Target: Rubrerythrin diiron-binding domain-containing protein, from Actinomycetota (possibly one domain of it): MMLVEQAYCDALRIAFEFEHNGEVFYRQLIDKVTDPFAKKVLVFLADEEVEHTRKIVAFNDHLLGNGDFDIATECSLDLTDRIQKLVEDRMKSTEKGVEPLADDIDIYDIALTMETRSYELYEKALEEAEDERVETFFRFMVAEEQQHYDLLANSKKYLTDPAYYFAEYGGWIFG
Starting binder, a 63-residue minibinder: MSKLFKLFLEFTADMWEEVLEIFEKLFRRIPKNSPSSKQVERLKELAEEFVLEFEEIYKEAQQ

Structure prediction before any mutation:
Amino acid sequence: MMLVEQAYCDALRIAFEFEHNGEVFYRQLIDKVTDPFAKKVLVFLADEEVEHTRKIVAFNDHLLGNGDFDIATECSLDLTDRIQKLVEDRMKSTEKGVEPLADDIDIYDIALTMETRSYELYEKALEEAEDERVETFFRFMVAEEQQHYDLLANSKKYLTDPAYYFAEYGGWIFG
Amino acid sequence: MSKLFKLFLEFTADMWEEVLEIFEKLFRRIPKNSPSSKQVERLKELAEEFVLEFEEIYKEAQQ
Repeated sequence: MMLVEQAYCDALRIAFEFEHNGEVFYRQLIDKVTDPFAKKVLVFLADEEVEHTRKIVAFNDHLLGNGDFDIATECSLDLTDRIQKLVEDRMKSTEKGVEPLADDIDIYDIALTMETRSYELYEKALEEAEDERVETFFRFMVAEEQQHYDLLANSKKYLTDPAYYFAEYGGWIFG
Repeated sequence: MSKLFKLFLEFTADMWEEVLEIFEKLFRRIPKNSPSSKQVERLKELAEEFVLEFEEIYKEAQQ
């Protein structure tokens, strides 16, 4: 096994723990929010962390010459449609959100910190990568973490100012 | 310990420490006798466990 590939695999092991701990933490946050849409956003993000752990393991195995990981397929998934469906369901719902509690806003701020640091982690890792496969994988992770951040930021804004939210983001997330 | 491994390890520990700082601010605003205070403390304990987890991995890697 080449020393360079082992260094990437060691880093991917930490990335796995990072994403797994994130999933565990998001699932604990679900019971702390009162807004039903915030619960759905947190469930979505927790499920995304699980998918990230699966991809990290599969990519690690690929670097070691074990198993199949099709970078073109695995790293091309676009979250935009899935996020738009989540937002559209909010717009069609007759369920009224409760008034935001300080805890709901603070929970969004915690999640935003987590996603901001996830983005920064993979962005710095991309800068350090010298293997084209690793660059492609980290670039995919950066793009996904950016979309998670945007979902959270928009959801927080919607919670505090629904009319402004739609005027500002009608082109990206629009029901 | 490679540069990338060290980056990931230090960055994740730093992230959970930043989350703990947010909990400290939140804890000061929540009434001490509320159910919310207990919920915030349990989340803080979880984040503390994650910091310790990554610190232990770091210590083992230095050997």

Nothing here was measured in a lab: the structures are modelled, and each call of stronger or weaker rests on how a structure prediction model rated the interface.

### Step 1: F50V

The change was F50V, in the second helix of the binder, and predicted binding came out far weaker. The working design stayed as the starting sequence. F50 had been sitting against the target's N21, V24 and F25, a mostly greasy patch with one polar neighbour. With valine there, the model no longer placed the binder with any confidence, so there are no new contacts worth comparing. A plausible reason is size: valine is also hydrophobic, but it is much smaller than phenylalanine and has no aromatic ring to set against the target's F25.

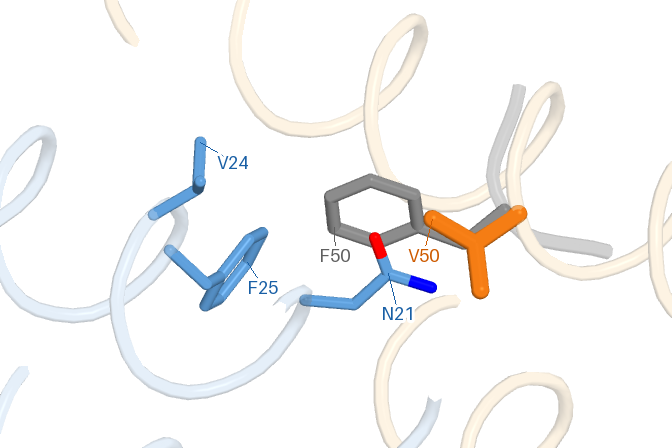
Close-up of F50V, with the old side chain in gray, the new one in orange and the target's N21, V24 and F25 in blue. Each close-up shows one of several predicted models, with close polar atoms joined by dashes; some don't hold up in repeat predictions, and the text doesn't count them.

### Step 2: V19A

This step tried V19A, in the first helix of the binder. Predicted binding was weaker, so V19 stayed. Its one listed contact was with the target's F25, the same aromatic residue that F50 touches from the other helix. The alanine version again gave no placement the model trusted, which means the lost contact can't be read off directly. The likely cause is that alanine offers less hydrophobic surface to F25 than valine does.

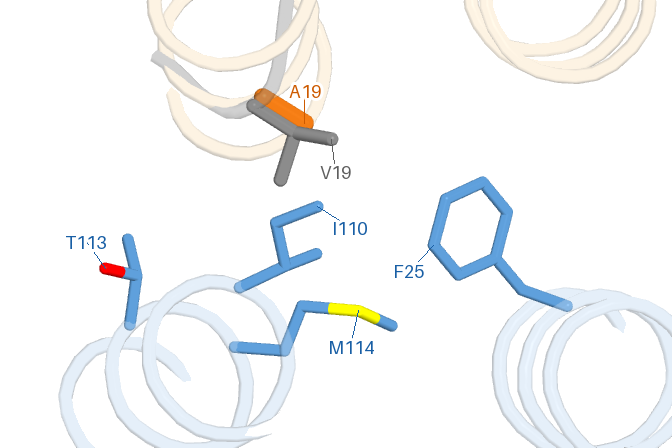
Close-up of V19A, with the target's F25, I110, T113 and M114.

### Step 3: L26I

Next came L26I, toward the end of the binder's first helix. Predicted binding was stronger, and the working design now carried I26. The contacts say little about why. Leucine had rested against the target's D106, and isoleucine did the same. The only other difference was far along the helix, where the binder's L7 picked up a contact with the target's A125. The two side chains are equally greasy and the same size, differing only in where they branch, so the cause of the gain stays open.

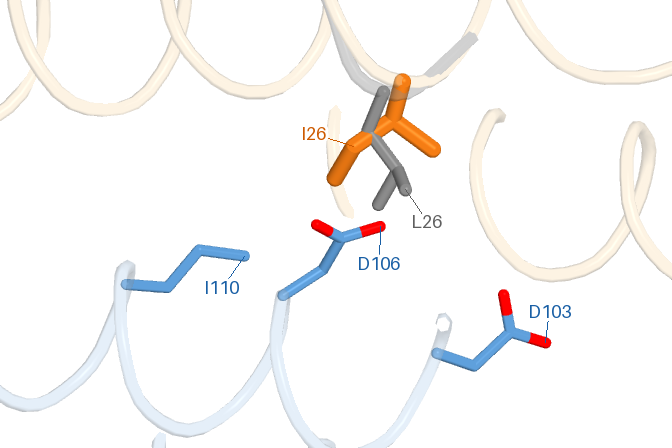
Close-up of L26I, with the target's D103, D106 and I110.

### Step 4: F11E

Here F11E swapped an aromatic residue in the first helix for an acidic one. Predicted binding was stronger again, and E11 joined I26 in the working design. F11 had been lying against the target's R117, E120, L121 and K124, a stretch with two positive charges. E11 formed salt bridges with both R117 and K124 and still touched L121 and K124, while the contact with E120 disappeared. The probable explanation is charge: a negative side chain suits a spot between an arginine and a lysine better than a greasy ring does.

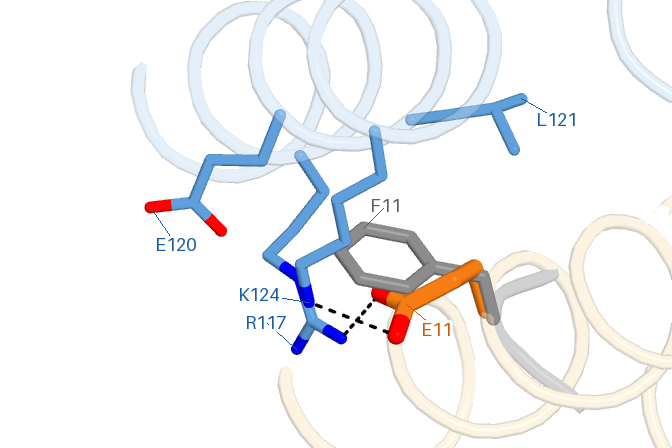
Close-up of F11E, with the target's R117, E120, L121 and K124.

### Step 5: F8N + E11Q + M15L

Three changes on the first helix were made together: F8N, E11Q and M15L. The result was much weaker predicted binding, and none was kept. Before the step, F8 was buried among the target's A11, I14, A15, L121, Y122, A125 and F138, E11 held its two salt bridges, and M15 touched F18, M114 and R117. Afterward the model had no trustworthy placement for the binder. Putting a polar asparagine into F8's greasy pocket is a likely contributor, and glutamine gives up the charge that paired with R117 and K124. The step can't say how much each change cost.

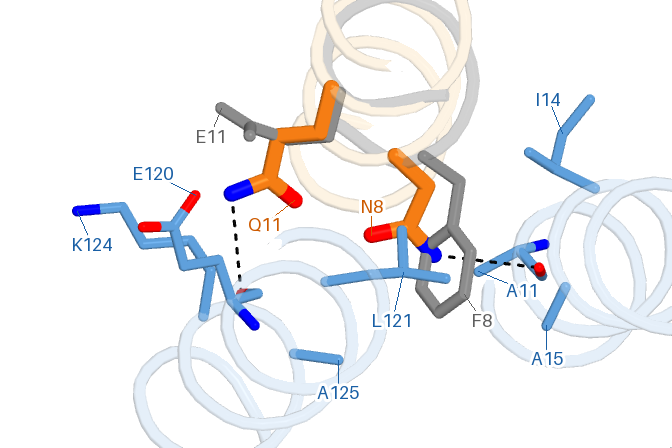
Close-up of F8N and E11Q, with the target's A11, I14, A15, E120, L121, K124 and A125.

### Step 6: T12I + Q39S + F54Y

This step combined T12I in the first helix with Q39S and F54Y in the second. Predicted binding was stronger, and all three changes went into the working design. I12 kept the old contact with the target's F18 and added L121. S39 still touched K32 and now hydrogen-bonded to it. Y54 replaced F54's contacts with I14 and E17 by hydrogen bonds to N21 and to the backbone of E17 and F18. Elsewhere, L7 lost A125 and F8 lost Y122. Tyrosine's hydroxyl, which phenylalanine lacks, may well have helped, but the three changes arrived together and the credit can't be divided.

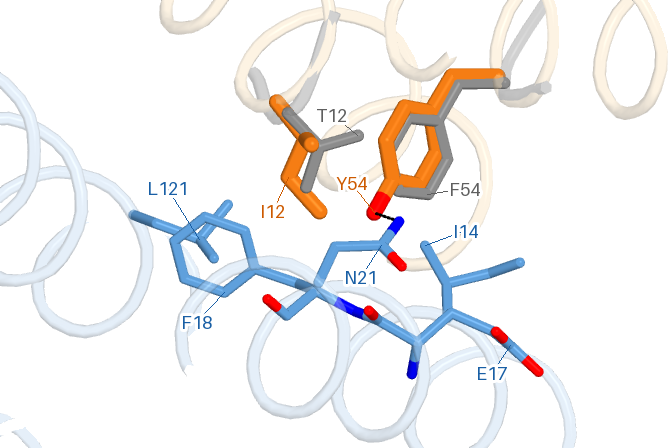
Close-up of F54Y and T12I, with the target's I14, E17, F18, N21 and L121.

### Step 7: M15K

M15K changed a residue in the middle of the first helix, and predicted binding fell sharply. M15 stayed. The contact list at this position didn't move at all: lysine touched the target's F18, M114 and R117, just as methionine had. Nearby, the binder's W16 lost M114 while V19 regained F25. So the same neighbours were present, but the chemistry facing them was different. Lysine brings a positive charge close to the target's R117, which is also positive, and that repulsion is a reasonable suspect.

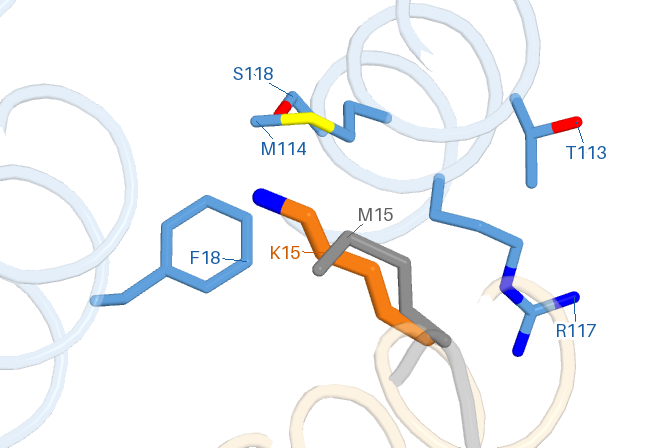
Close-up of M15K, with the target's F18, T113, M114, R117 and S118.

### Step 8: L4I + I22M + E53Q

Three changes were tested at once: L4I and I22M in the first helix, and E53Q in the second. Predicted binding was weaker, so the working design was unchanged. The contacts don't show why. I4 touched the same target residues as L4 had, namely Y8, A11, A125 and F138. M22 kept I110 and T113 and added D109, and I26 gained I110. Q53 kept the hydrogen bond to N21 and removed a negative charge that sat close to the target's E17, which might have been expected to help. Any one of the three could be responsible.

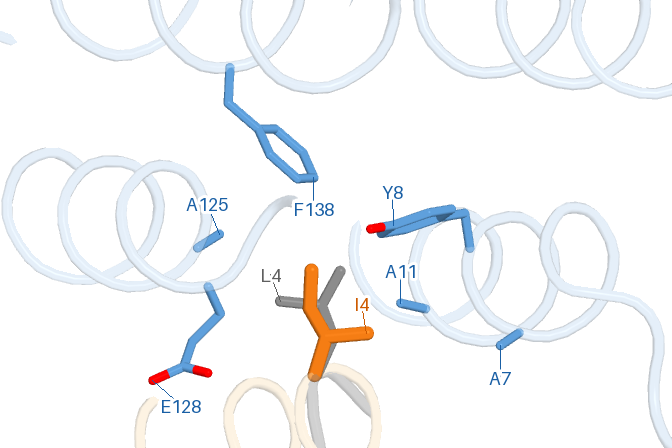
Close-up of L4I, with the target's A7, Y8, A11, A125, E128 and F138.

### Step 9: Y54H

Y54H revisited a position in the second helix that had changed in step 6. Predicted binding was weaker, and Y54 remained. The tyrosine had hydrogen bonds to the target's N21 and to the backbone of E17 and F18. Histidine made none of them and only grazed I14 and N21. Losing those hydrogen bonds probably explains the drop. Because this change was made alone, it shows the model favoring tyrosine over histidine here, though it doesn't settle how much tyrosine gained over the original phenylalanine.

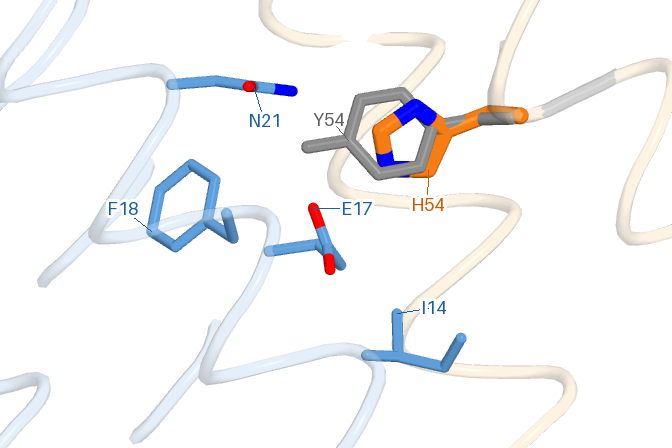
Close-up of Y54H, with the target's I14, E17, F18 and N21.

### Step 10: F8I + L9F + I26E

Another trio in the first helix, F8I, L9F and I26E, gave far weaker predicted binding, and the working design kept F8, L9 and I26. F8 had filled its pocket of A11, I14, A15, L121, A125 and F138, L9 had touched I14, and I26 had rested against D106. With all three changed, the model couldn't place the binder confidently. The clearest chemical problem is I26E, which would put a negative charge near the target's negative D106. Isoleucine is also smaller than phenylalanine and lacks its ring, so F8I may share the blame.

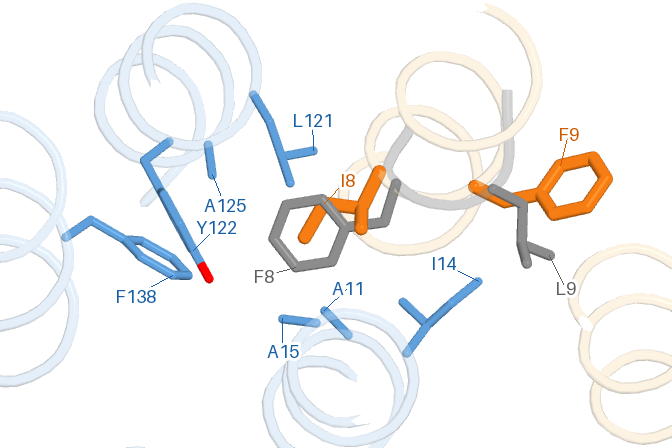
Close-up of F8I and L9F, with the target's A11, I14, A15, L121, Y122, A125 and F138.

### Step 11: M15R

This step returned to the middle of the first helix with M15R. Predicted binding was much weaker, and M15 stayed once more. On paper arginine looked well connected: it kept F18, M114 and R117, and added hydrogen bonds to S118 and to the backbone of F18. Around it, though, E18 and I22 both lost T113, and I12 traded L121 for I14. As with lysine, a second positive charge beside the target's R117 is the likeliest trouble, and the extra hydrogen bonds didn't make up for it in the prediction.

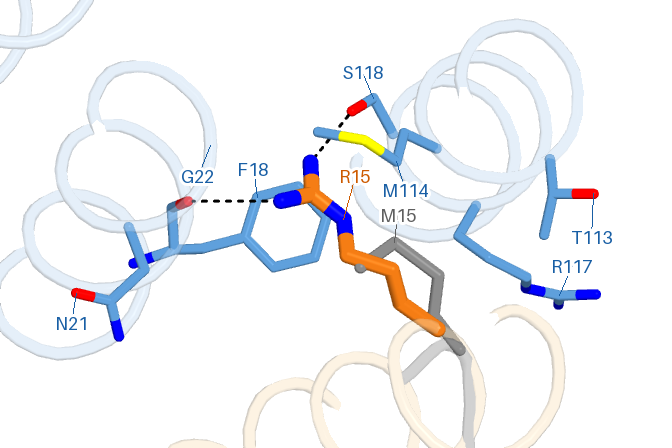
Close-up of M15R, with the target's F18, N21, G22, T113, M114, R117 and S118.

### Step 12: M15F

M15F put an uncharged aromatic at the same position, and predicted binding was again far weaker. Methionine was retained. Phenylalanine touched the same three target residues, F18, M114 and R117. V19 gained F25 and I26 gained I110, while W16 lost M114. There is no added charge to blame this time, so charge can't be the whole story at position 15. Shape may matter, since a rigid ring can't adapt to its neighbours as methionine's flexible chain can, but the contacts alone don't prove it.

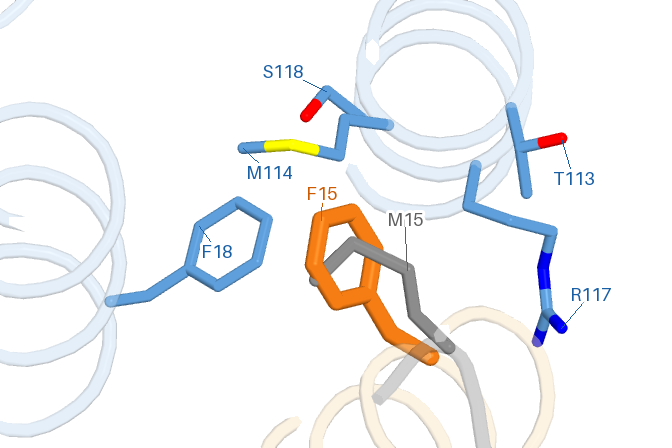
Close-up of M15F, with the target's F18, T113, M114, R117 and S118.

### Step 13: E18G

E18G removed a whole side chain from the first helix. Predicted binding was weaker, and E18 was kept. The glutamate had touched the target's T113 and formed a salt bridge with R117. Glycine had only a faint contact with T113 left, and E11 lost its own salt bridge with R117 as well, although V19 gained F25. The simplest reading is the loss of negative charge around R117.

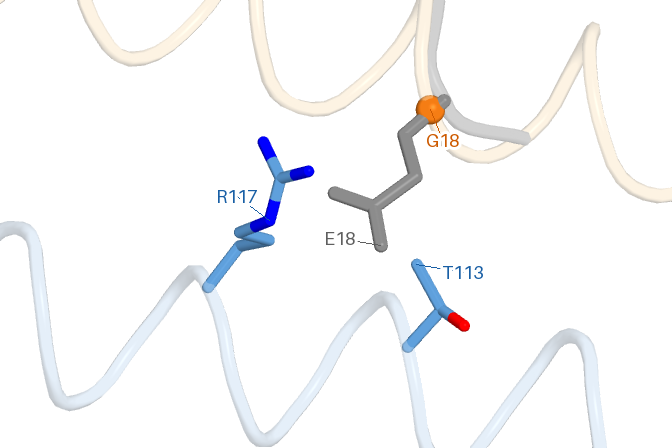
Close-up of E18G, with the target's T113 and R117.

### Step 14: I12L

With I12L, one greasy residue of the first helix replaced another of equal size. Predicted binding was weaker, so I12 stayed. Leucine met the same target residues, F18 and L121. The one listed loss was in the other helix, where Y54 no longer hydrogen-bonded to the backbone of F18. That may be part of the reason, but the local contacts don't explain the result.

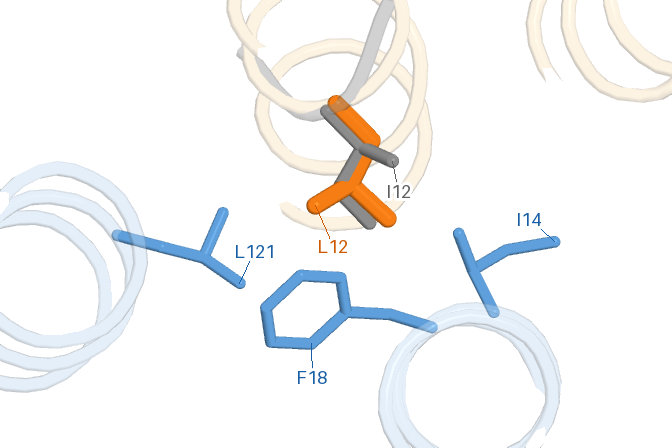
Close-up of I12L, with the target's I14, F18 and L121.

### Step 15: F23L

F23L, in the second half of the first helix, gave stronger predicted binding, and L23 entered the working design. F23 had touched the target's F25 and I110. Leucine kept only I110, but V19 now reached F25, while I22 lost I110. The number of contacts doesn't account for the gain. Perhaps the smaller side chain left V19 room to meet F25.

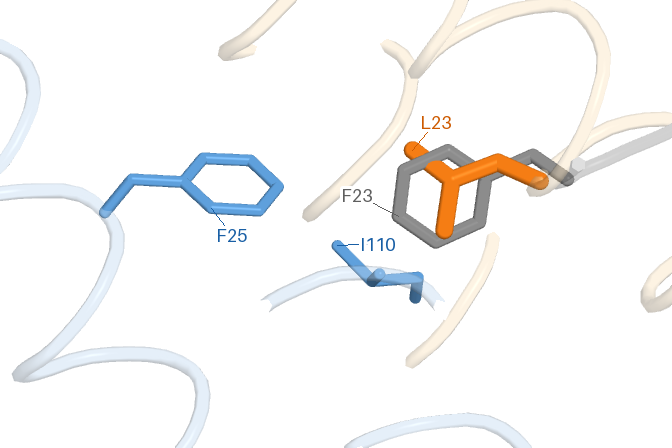
Close-up of F23L, with the target's F25 and I110.

### Step 16: F5Q + E11D + L23P

The last step joined F5Q, E11D and L23P, all in the first helix. Predicted binding was far weaker, and none was adopted. Q5 kept D10 and I14 and added A11. D11 held its salt bridge with K124 but lost the one with R117, which it now met only through a hydrogen bond from its own backbone. P23 had no lasting contact with the target, where L23 had touched I110. Proline in the middle of a helix usually disrupts it, so L23P is the prime suspect, but the trio was never separated.

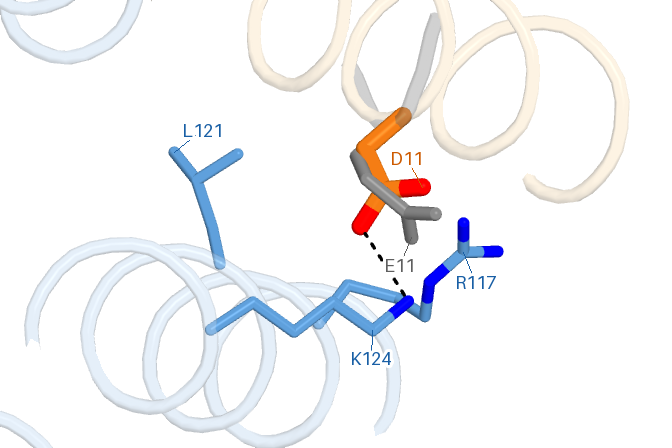
Close-up of E11D, with the target's R117, L121 and K124.

### Where the design ended up

The best design overall is the one from step 15, carrying F11E, T12I, F23L, L26I, Q39S and F54Y. Its predicted binding is far stronger than the starting design's.

Final binder: MSKLFKLFLEEIADMWEEVLEILEKIFRRIPKNSPSSKSVERLKELAEEFVLEYEEIYKEAQQ

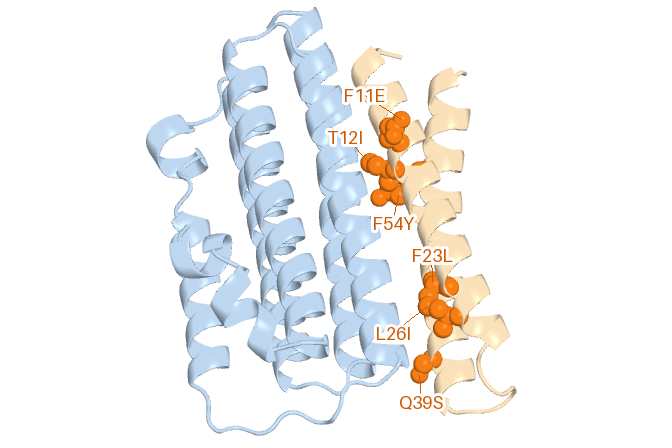
The whole final complex, with the target in pale blue, the binder in pale orange and the side chains that differ from the start as orange spheres.

### What this target wants from a binder

The predictions favor a greasy core with charges placed beside it. F50 and V19 cover the target's F25 from two helices, and trimming either one hurt. F8 fills the pocket around A11, I14, L121 and F138; asparagine and isoleucine there appeared only in losing groups, so keeping the phenylalanine is the cautious choice.

Near R117 and K124, the predictions favor acids. E11 beat phenylalanine in a direct comparison, and E18 beat glycine. Glutamine and aspartate at position 11 were tried only alongside other changes, so they remain less certain.

Position 15 calls for methionine. Lysine, arginine and phenylalanine each lost badly on their own while touching the same residues, a reminder that a matching contact list doesn't guarantee a good fit.

Small differences in shape matter too: isoleucine was favored over leucine at positions 12 and 26, and leucine over phenylalanine at 23. At position 54, tyrosine with its hydrogen bonds was preferred to histidine.

What to avoid is extra positive charge near R117, smaller side chains against F25 and, more tentatively, polar residues in F8's pocket, a negative charge near D106 and proline within the first helix.